User: One asparagine, in a loop of the DUF4219 domain-containing protein from Acer, meets all three CDRs of this nanobody. What does the interface around it look like?

Target: MSGNGGNGGGHEGASSTRPPLLTGLNYSQWKGKMESYICQIHDRAWMAVEDGYDLPMMTPASGGEDVLKPKAQWNAQEFEASKWNRKAMHAIMCAMDENQYKLIQNTQIAKVAWDILQVAHEGTEVVKESKLQVLLNSI

Starting nanobody: EVQLVESGGGLVQAGGSLRLSCAASGSISSAQQVGWYRQAPGKQRVVVASINIDGIIVYSNSVKGRFTISRDNAKNTVYLQMNSLKPEDTAVYYCWLVSPLQRSYWGQGTQVTVSS

Modelled complex:
Amino acid sequence: MSGNGGNGGGHEGASSTRPPLLTGLNYSQWKGKMESYICQIHDRAWMAVEDGYDLPMMTPASGGEDVLKPKAQWNAQEFEASKWNRKAMHAIMCAMDENQYKLIQNTQIAKVAWDILQVAHEGTEVVKESKLQVLLNSI
Amino acid sequence: EVQLVESGGGLVQAGGSLRLSCAASGSISSAQQVGWYRQAPGKQRVVVASINIDGIIVYSNSVKGRFTISRDNAKNTVYLQMNSLKPEDTAVYYCWLVSPLQRSYWGQGTQVTVSS
């Protein structure tokens, strides 16, 4: 496709190759579109958002606290899980403006980012519905 | 690597207050995130409040104005002051920290029960 991917009235998510853009006012619609976008990348990327991701850990032979497993010792499944978390996190970071990015800029775990964005935006659509419902009830 | 121990939960009447504390065995000043999740029976664990390394605080809309998160970096302790408690605040509250290496650590949880 040679770059005429937009329809005349809007380019928002018209291209399936670009994630939706999170602003302060569109979280409910963004959330649904973002889930679809991440699933389109791969179901395992979405699983990283839903189920979370933890870096592999090991218990030292001497005992004591668990430590990070060196990457040289990771198995194929551990590398795959890391890859899907990175792809999910990248998709989320590309789907937001600078103000939203500041909420999550230091986390690299897709589920953490997702949960923080949800709590920061929770109720935006609820507030809109409640305001509309009050107006309707007062007619 | 980092152990988190919660305290301060319990049974309280609606409208009451509780203060949760979470003692960390390591530094919280370098953490990418510190905060609190809660899990009501049969529900998913969700964020209640968090502080990121830049000091940006977020609250669930359901607790804004009623709960206050704070920390004392010198004591490696995170707090959740919970005022005007409602029965829907009933849950297990988990202290949570994300290390500089992006590893999540969780406390064992403390039960908060708000009776009407």

Reply: The structures and binding outcomes here all come from computation, not measurement. With each chain numbered sequentially, that asparagine is target N106. Binder Q32 and I53 rest against it, and binder Q102 hydrogen-bonds to its backbone. Nearby, binder Y37, V47, V58 and W96 cover the target helix running from V112 to A120. This design is the first baseline, meaning the best so far.

User: What happens with R103A and S104D in the binder's CDR3?

Reply: Predicted affinity decreases sharply. Binder R103 lies against target M57 and S104 grazes target V112, but the mutant has no reliable pose. Lost packing or the added negative charge could be responsible.

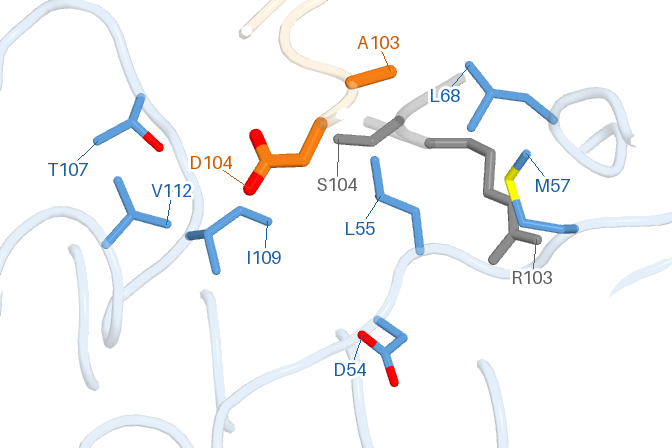
R103A and S104D are shown near target M57 and V112, with old side chains gray, new ones orange and target residues blue. Only one of the repeated predictions is pictured each time, with dashes for its possible hydrogen bonds; the description keeps to bonds found in a majority of the models.

User: And I57P with R103K?

Reply: This pair decreases predicted affinity. Binder I57 in CDR2 has no stable target contact, but proline could distort its backbone. With the mutant's placement uncertain, it is unclear whether lysine keeps arginine's contact with target M57.

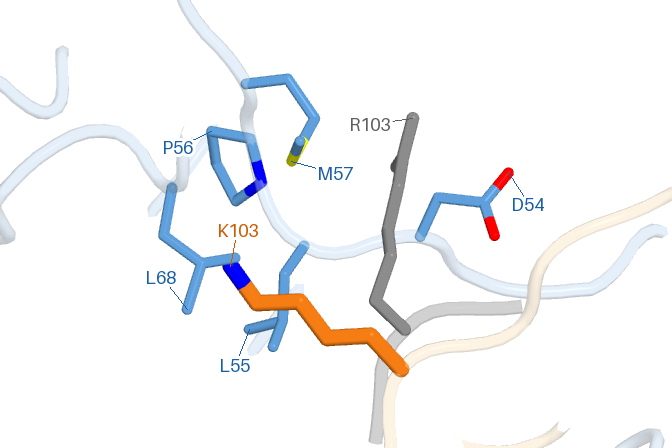
R103K is overlaid on the baseline pose near target L55 and M57.

User: What about I56M with R103Y?

Reply: Predicted affinity decreases. Both edits alter packing residues, binder I56 against target K102 and binder R103 against target M57, and no dependable pose shows which matters.

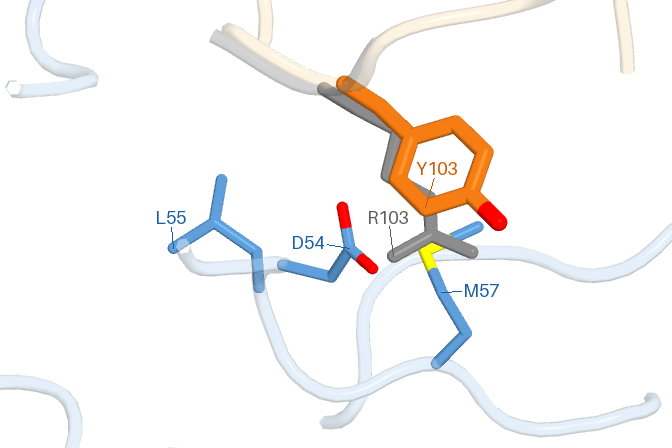
R103Y appears beside target D54, L55 and M57.

User: Suppose R103Y comes with Y59K?

Reply: Again there is a decrease in predicted affinity. Binder Y59 in CDR2 only brushes target V119. Lysine may suit that nonpolar neighbour poorly, but the pose is unresolved and R103Y is equally suspect.

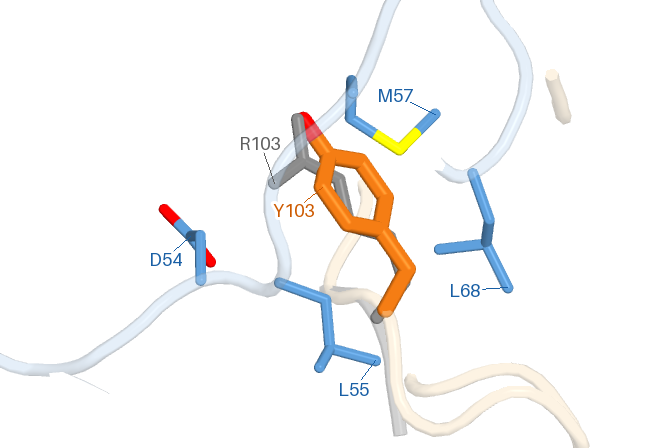
R103Y is laid onto the baseline pose near target M57 and L68.

User: How does I53K with R103K fare?

Reply: Its predicted affinity decreases. Binder K53 in CDR2 keeps isoleucine's packing against target N106 and adds a backbone hydrogen bond, while binder K103 still meets target M57. However, the pose shifts and binder V58 loses target I116, which may outweigh the new bond.

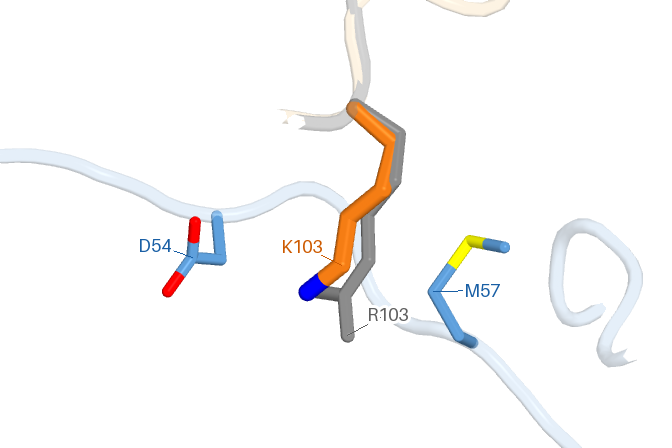
R103K is shown near target D54 and M57, with the old binder laid onto the new pose.

User: And I56T with R103K?

Reply: Predicted affinity decreases greatly, and no trustworthy pose emerges. Threonine puts a smaller, polar group where isoleucine meets target K102. That may be costly, although every mutant carrying R103K has fared badly.

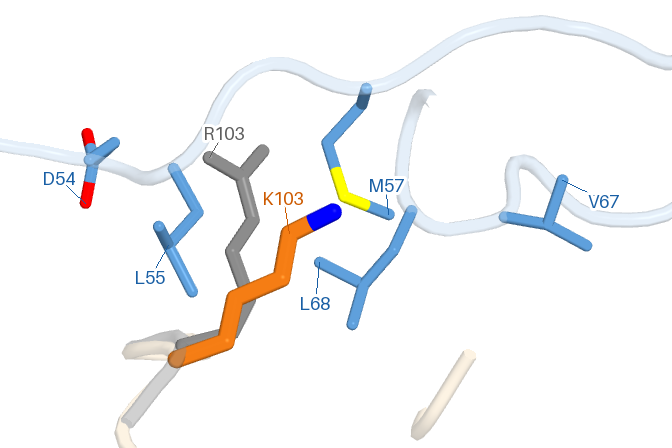
R103K is superimposed on the baseline pose near target M57, V67 and L68.

User: What do Q33N and I56P do?

Reply: They decrease predicted affinity steeply. Binder Q33 in CDR1 lightly touches target L103, V112 and I116, and asparagine has less reach. Proline might bend CDR2 beside target K102. Without a reliable pose, both explanations are tentative.

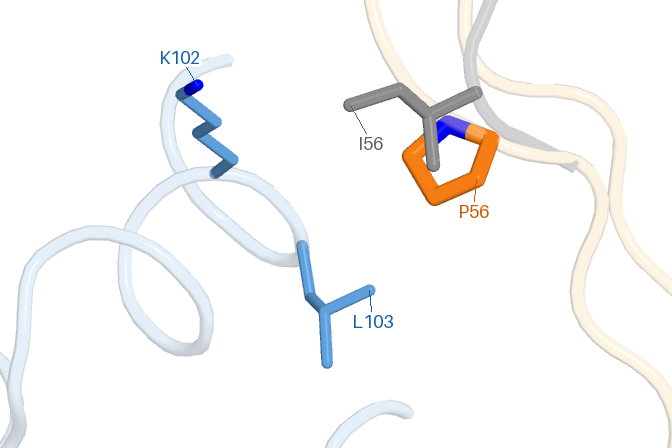
I56P is drawn beside target K102 and L103.

User: How about I56L with L101I?

Reply: Predicted affinity is essentially unchanged. Binder L56 trades packing against target K102 for glancing contacts with K102, L103, V127 and K128. In CDR3, I101 meets target L68 as leucine does. Keeping size and nonpolar character seems tolerated, but the baseline stays.

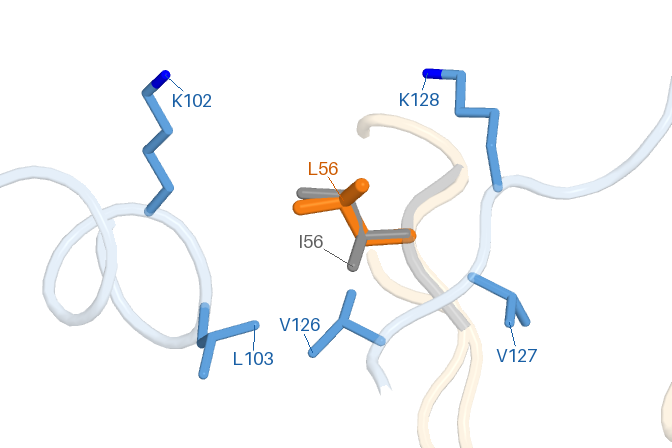
I56L is shown near target K102, L103 and V127, with the old binder laid onto the new pose.

User: What comes of D54N with Q102F?

Reply: The mutant's predicted affinity decreases, and its pose is uncertain. Binder D54 hydrogen-bonds to target Q105, and binder Q102 to the backbone of target N106 and Q108. Phenylalanine's side chain cannot make those bonds, a plausible cost, though removing aspartate's charge may also contribute.

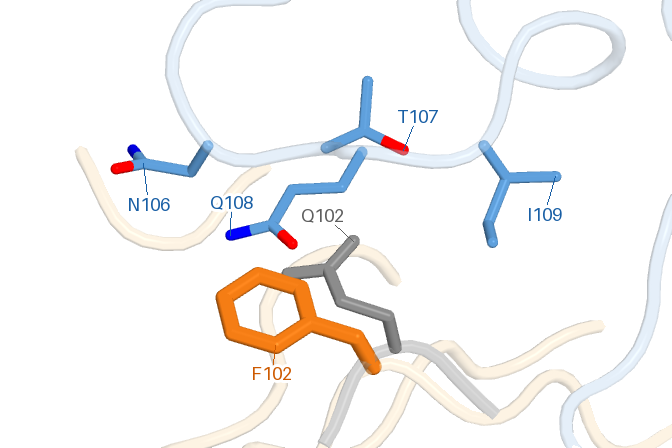
Q102F is overlaid on the baseline pose beside target N106 through I109.

User: And S50K with I56Q?

Reply: A large decrease in predicted affinity follows. Binder S50 skims target I116, where a long, charged lysine may fit badly, and glutamine replaces the nonpolar side chain against target K102. The mutant cannot be placed well enough to check either idea.

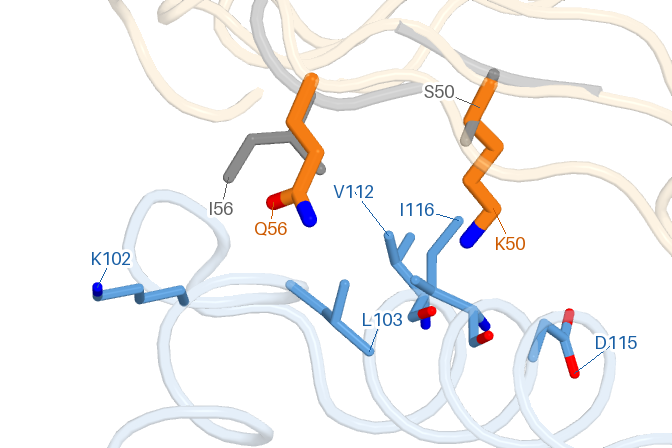
S50K and I56Q are laid onto the baseline pose near target K102 and I116.

User: What about D54E with R103N?

Reply: Predicted affinity holds about level. Binder E54 only grazes target Q105 and N106, without aspartate's hydrogen bond. Binder N103 meets target L55 instead of M57, and binder V58 loses target I116. The contacts do not explain why this costs so little. Neither edit is kept.

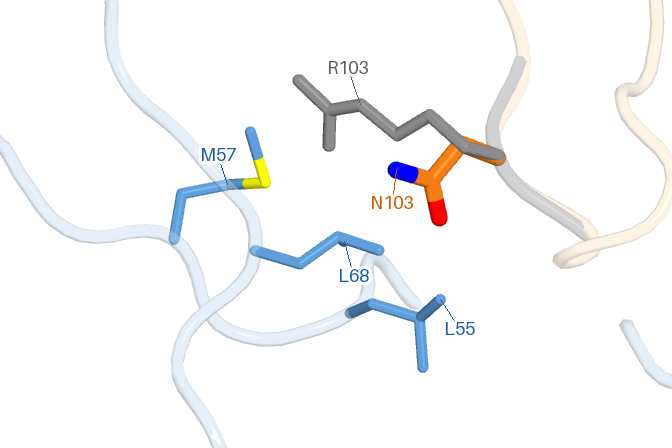
R103N appears near target L55 and M57, with the old binder laid onto the new pose.

User: What happens with Q32K and S50A?

Reply: Predicted affinity increases, and both edits enter the baseline. Binder K32 still rests against target N106 and A50 still skims target I116, so the contacts offer no clear cause. Alanine may suit that nonpolar neighbour better than serine.

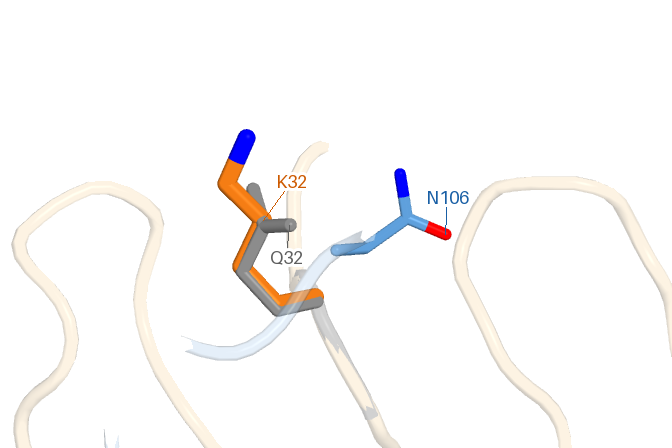
Q32K is shown beside target N106, with the old binder laid onto the new pose.

User: From there, what about K32Q with I56S?

Reply: Predicted affinity decreases markedly, leaving the baseline in place. The mutant, which has no dependable pose, restores glutamine beside target N106 and puts a small polar residue beside target K102. It fits a pattern of poor results with polar residues at binder position 56, always alongside another edit.

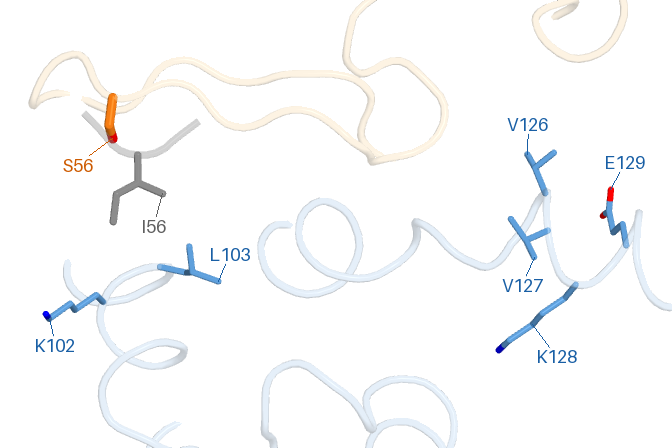
I56S is drawn near target K102, L103 and V127.

User: And I57M with L101I?

Reply: Together they increase predicted affinity and are carried forward. Binder M57 gives up isoleucine's faint contact with target E129, while binder I101 keeps target L68 and adds target M57. Broader nonpolar packing may help, though L101I brings no net gain when paired with I56L.

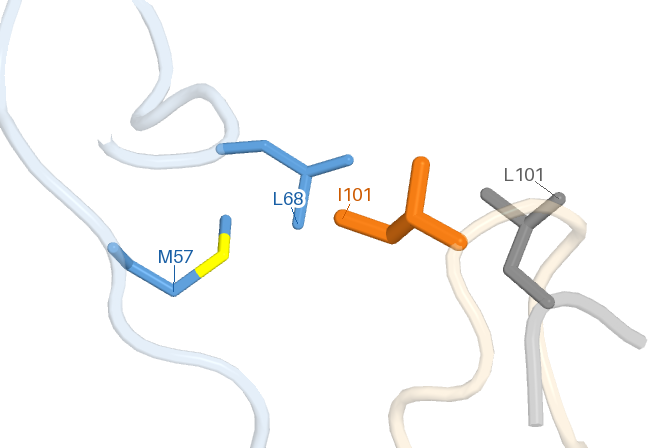
L101I appears with target M57 and L68.

User: How do Q33W and Y59M fare?

Reply: Predicted affinity increases, making this mutant the baseline. Binder W33 lies against target I116, as Q33 does by this stage, and its broad ring may bury more surface. Binder M59 keeps a light touch on target V119 and also brushes T124. The gain comes despite binder I56 losing target K102 and binder Q102 losing a hydrogen bond to target T107.

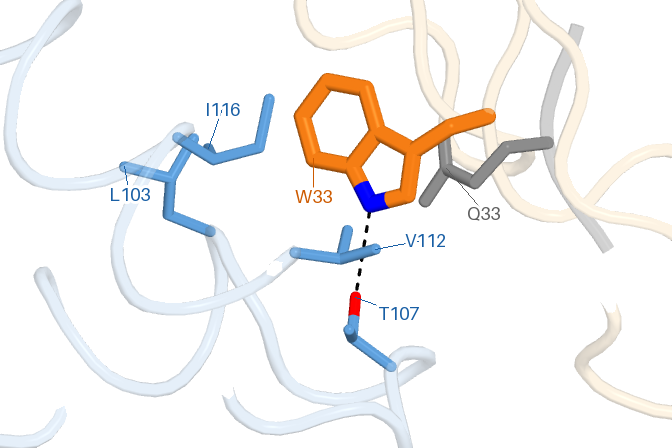
Q33W is shown among target L103, T107, V112 and I116.

User: What about G55S with R103Q?

Reply: The result is an increase in predicted affinity, and both edits stay. Binder Q103 exchanges packing against target M57 for hydrogen bonds to target D54 and the L55 backbone, while binder I101 moves from target L68 to L55. These contacts may outweigh two losses: binder S55 lacks glycine's backbone bond to target E129, and binder V98 leaves target V112.

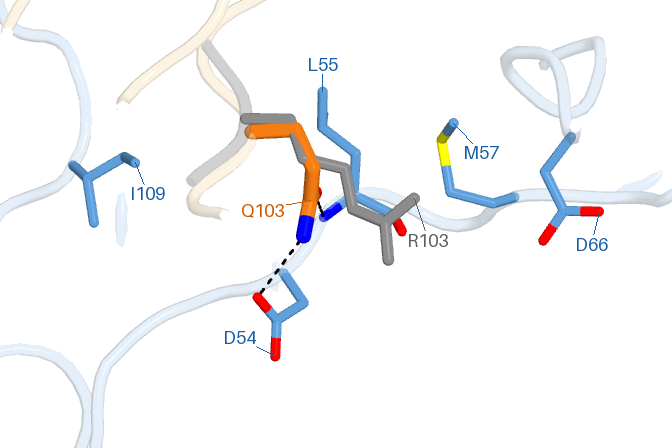
R103Q is drawn beside target D54, L55 and M57.

User: And N52R with I53L?

Reply: Predicted affinity decreases strongly, so neither is kept. Where binder N52 grazes target L103, arginine bonds to the backbone of target K102 and L103, and CDR3 gains packing too. But binder L53 loses isoleucine's contact with target N106, and binder D54 loses its bonds to target Q105 and N106. That grip appears to matter more than the additions.

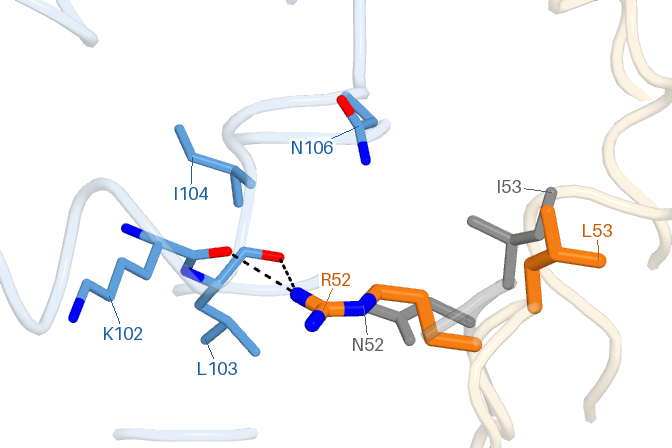
N52R and I53L appear near target K102, L103 and N106.

User: Which design comes out best overall?

Reply: The one carrying Q32K, Q33W, S50A, G55S, I57M, Y59M, L101I and R103Q. Its predicted affinity is far above the start's, and its interface is modelled with confidence.

Final nanobody: EVQLVESGGGLVQAGGSLRLSCAASGSISSAKWVGWYRQAPGKQRVVVAAINIDSIMVMSNSVKGRFTISRDNAKNTVYLQMNSLKPEDTAVYYCWLVSPIQQSYWGQGTQVTVSS

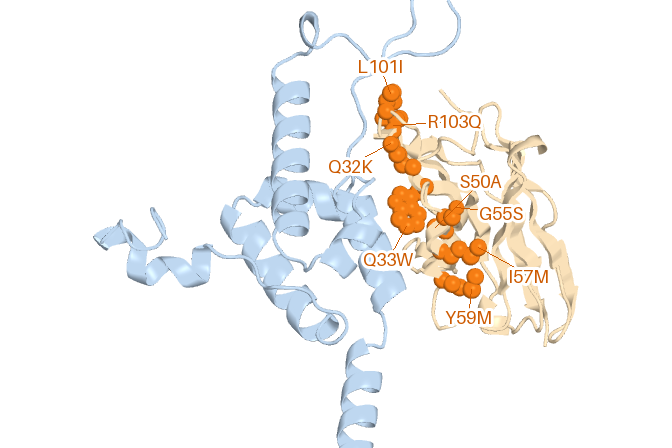
The final complex shows the target in pale blue, the binder in pale orange and side chains that differ from the start as orange spheres.

User: So what does this target want from a binder?

Reply: The predictions favor a polar grip on the target's N106 loop. Binder D54 hydrogen-bonds to target Q105 and N106, binder Q102 bonds to the loop's backbone, and binder I53 adds packing.

On the target helix, they favor nonpolar and aromatic cover: binder W33, V47, V58 and W96 over target V112, I116 and V119. Binder Y37 adds a hydrogen bond to target D115, and W33 one to target T107. At target D54, L55 and M57, they favor a neutral amide at binder position 103 beside a branched nonpolar residue at 101.

They lean against proline in CDR2, polar residues at binder position 56, lysine at 50, phenylalanine at 102, and lysine, tyrosine or alanine at 103, as well as new contacts gained at the expense of the N106 loop. Because every mutant pairs two edits, each single-position preference remains an inference.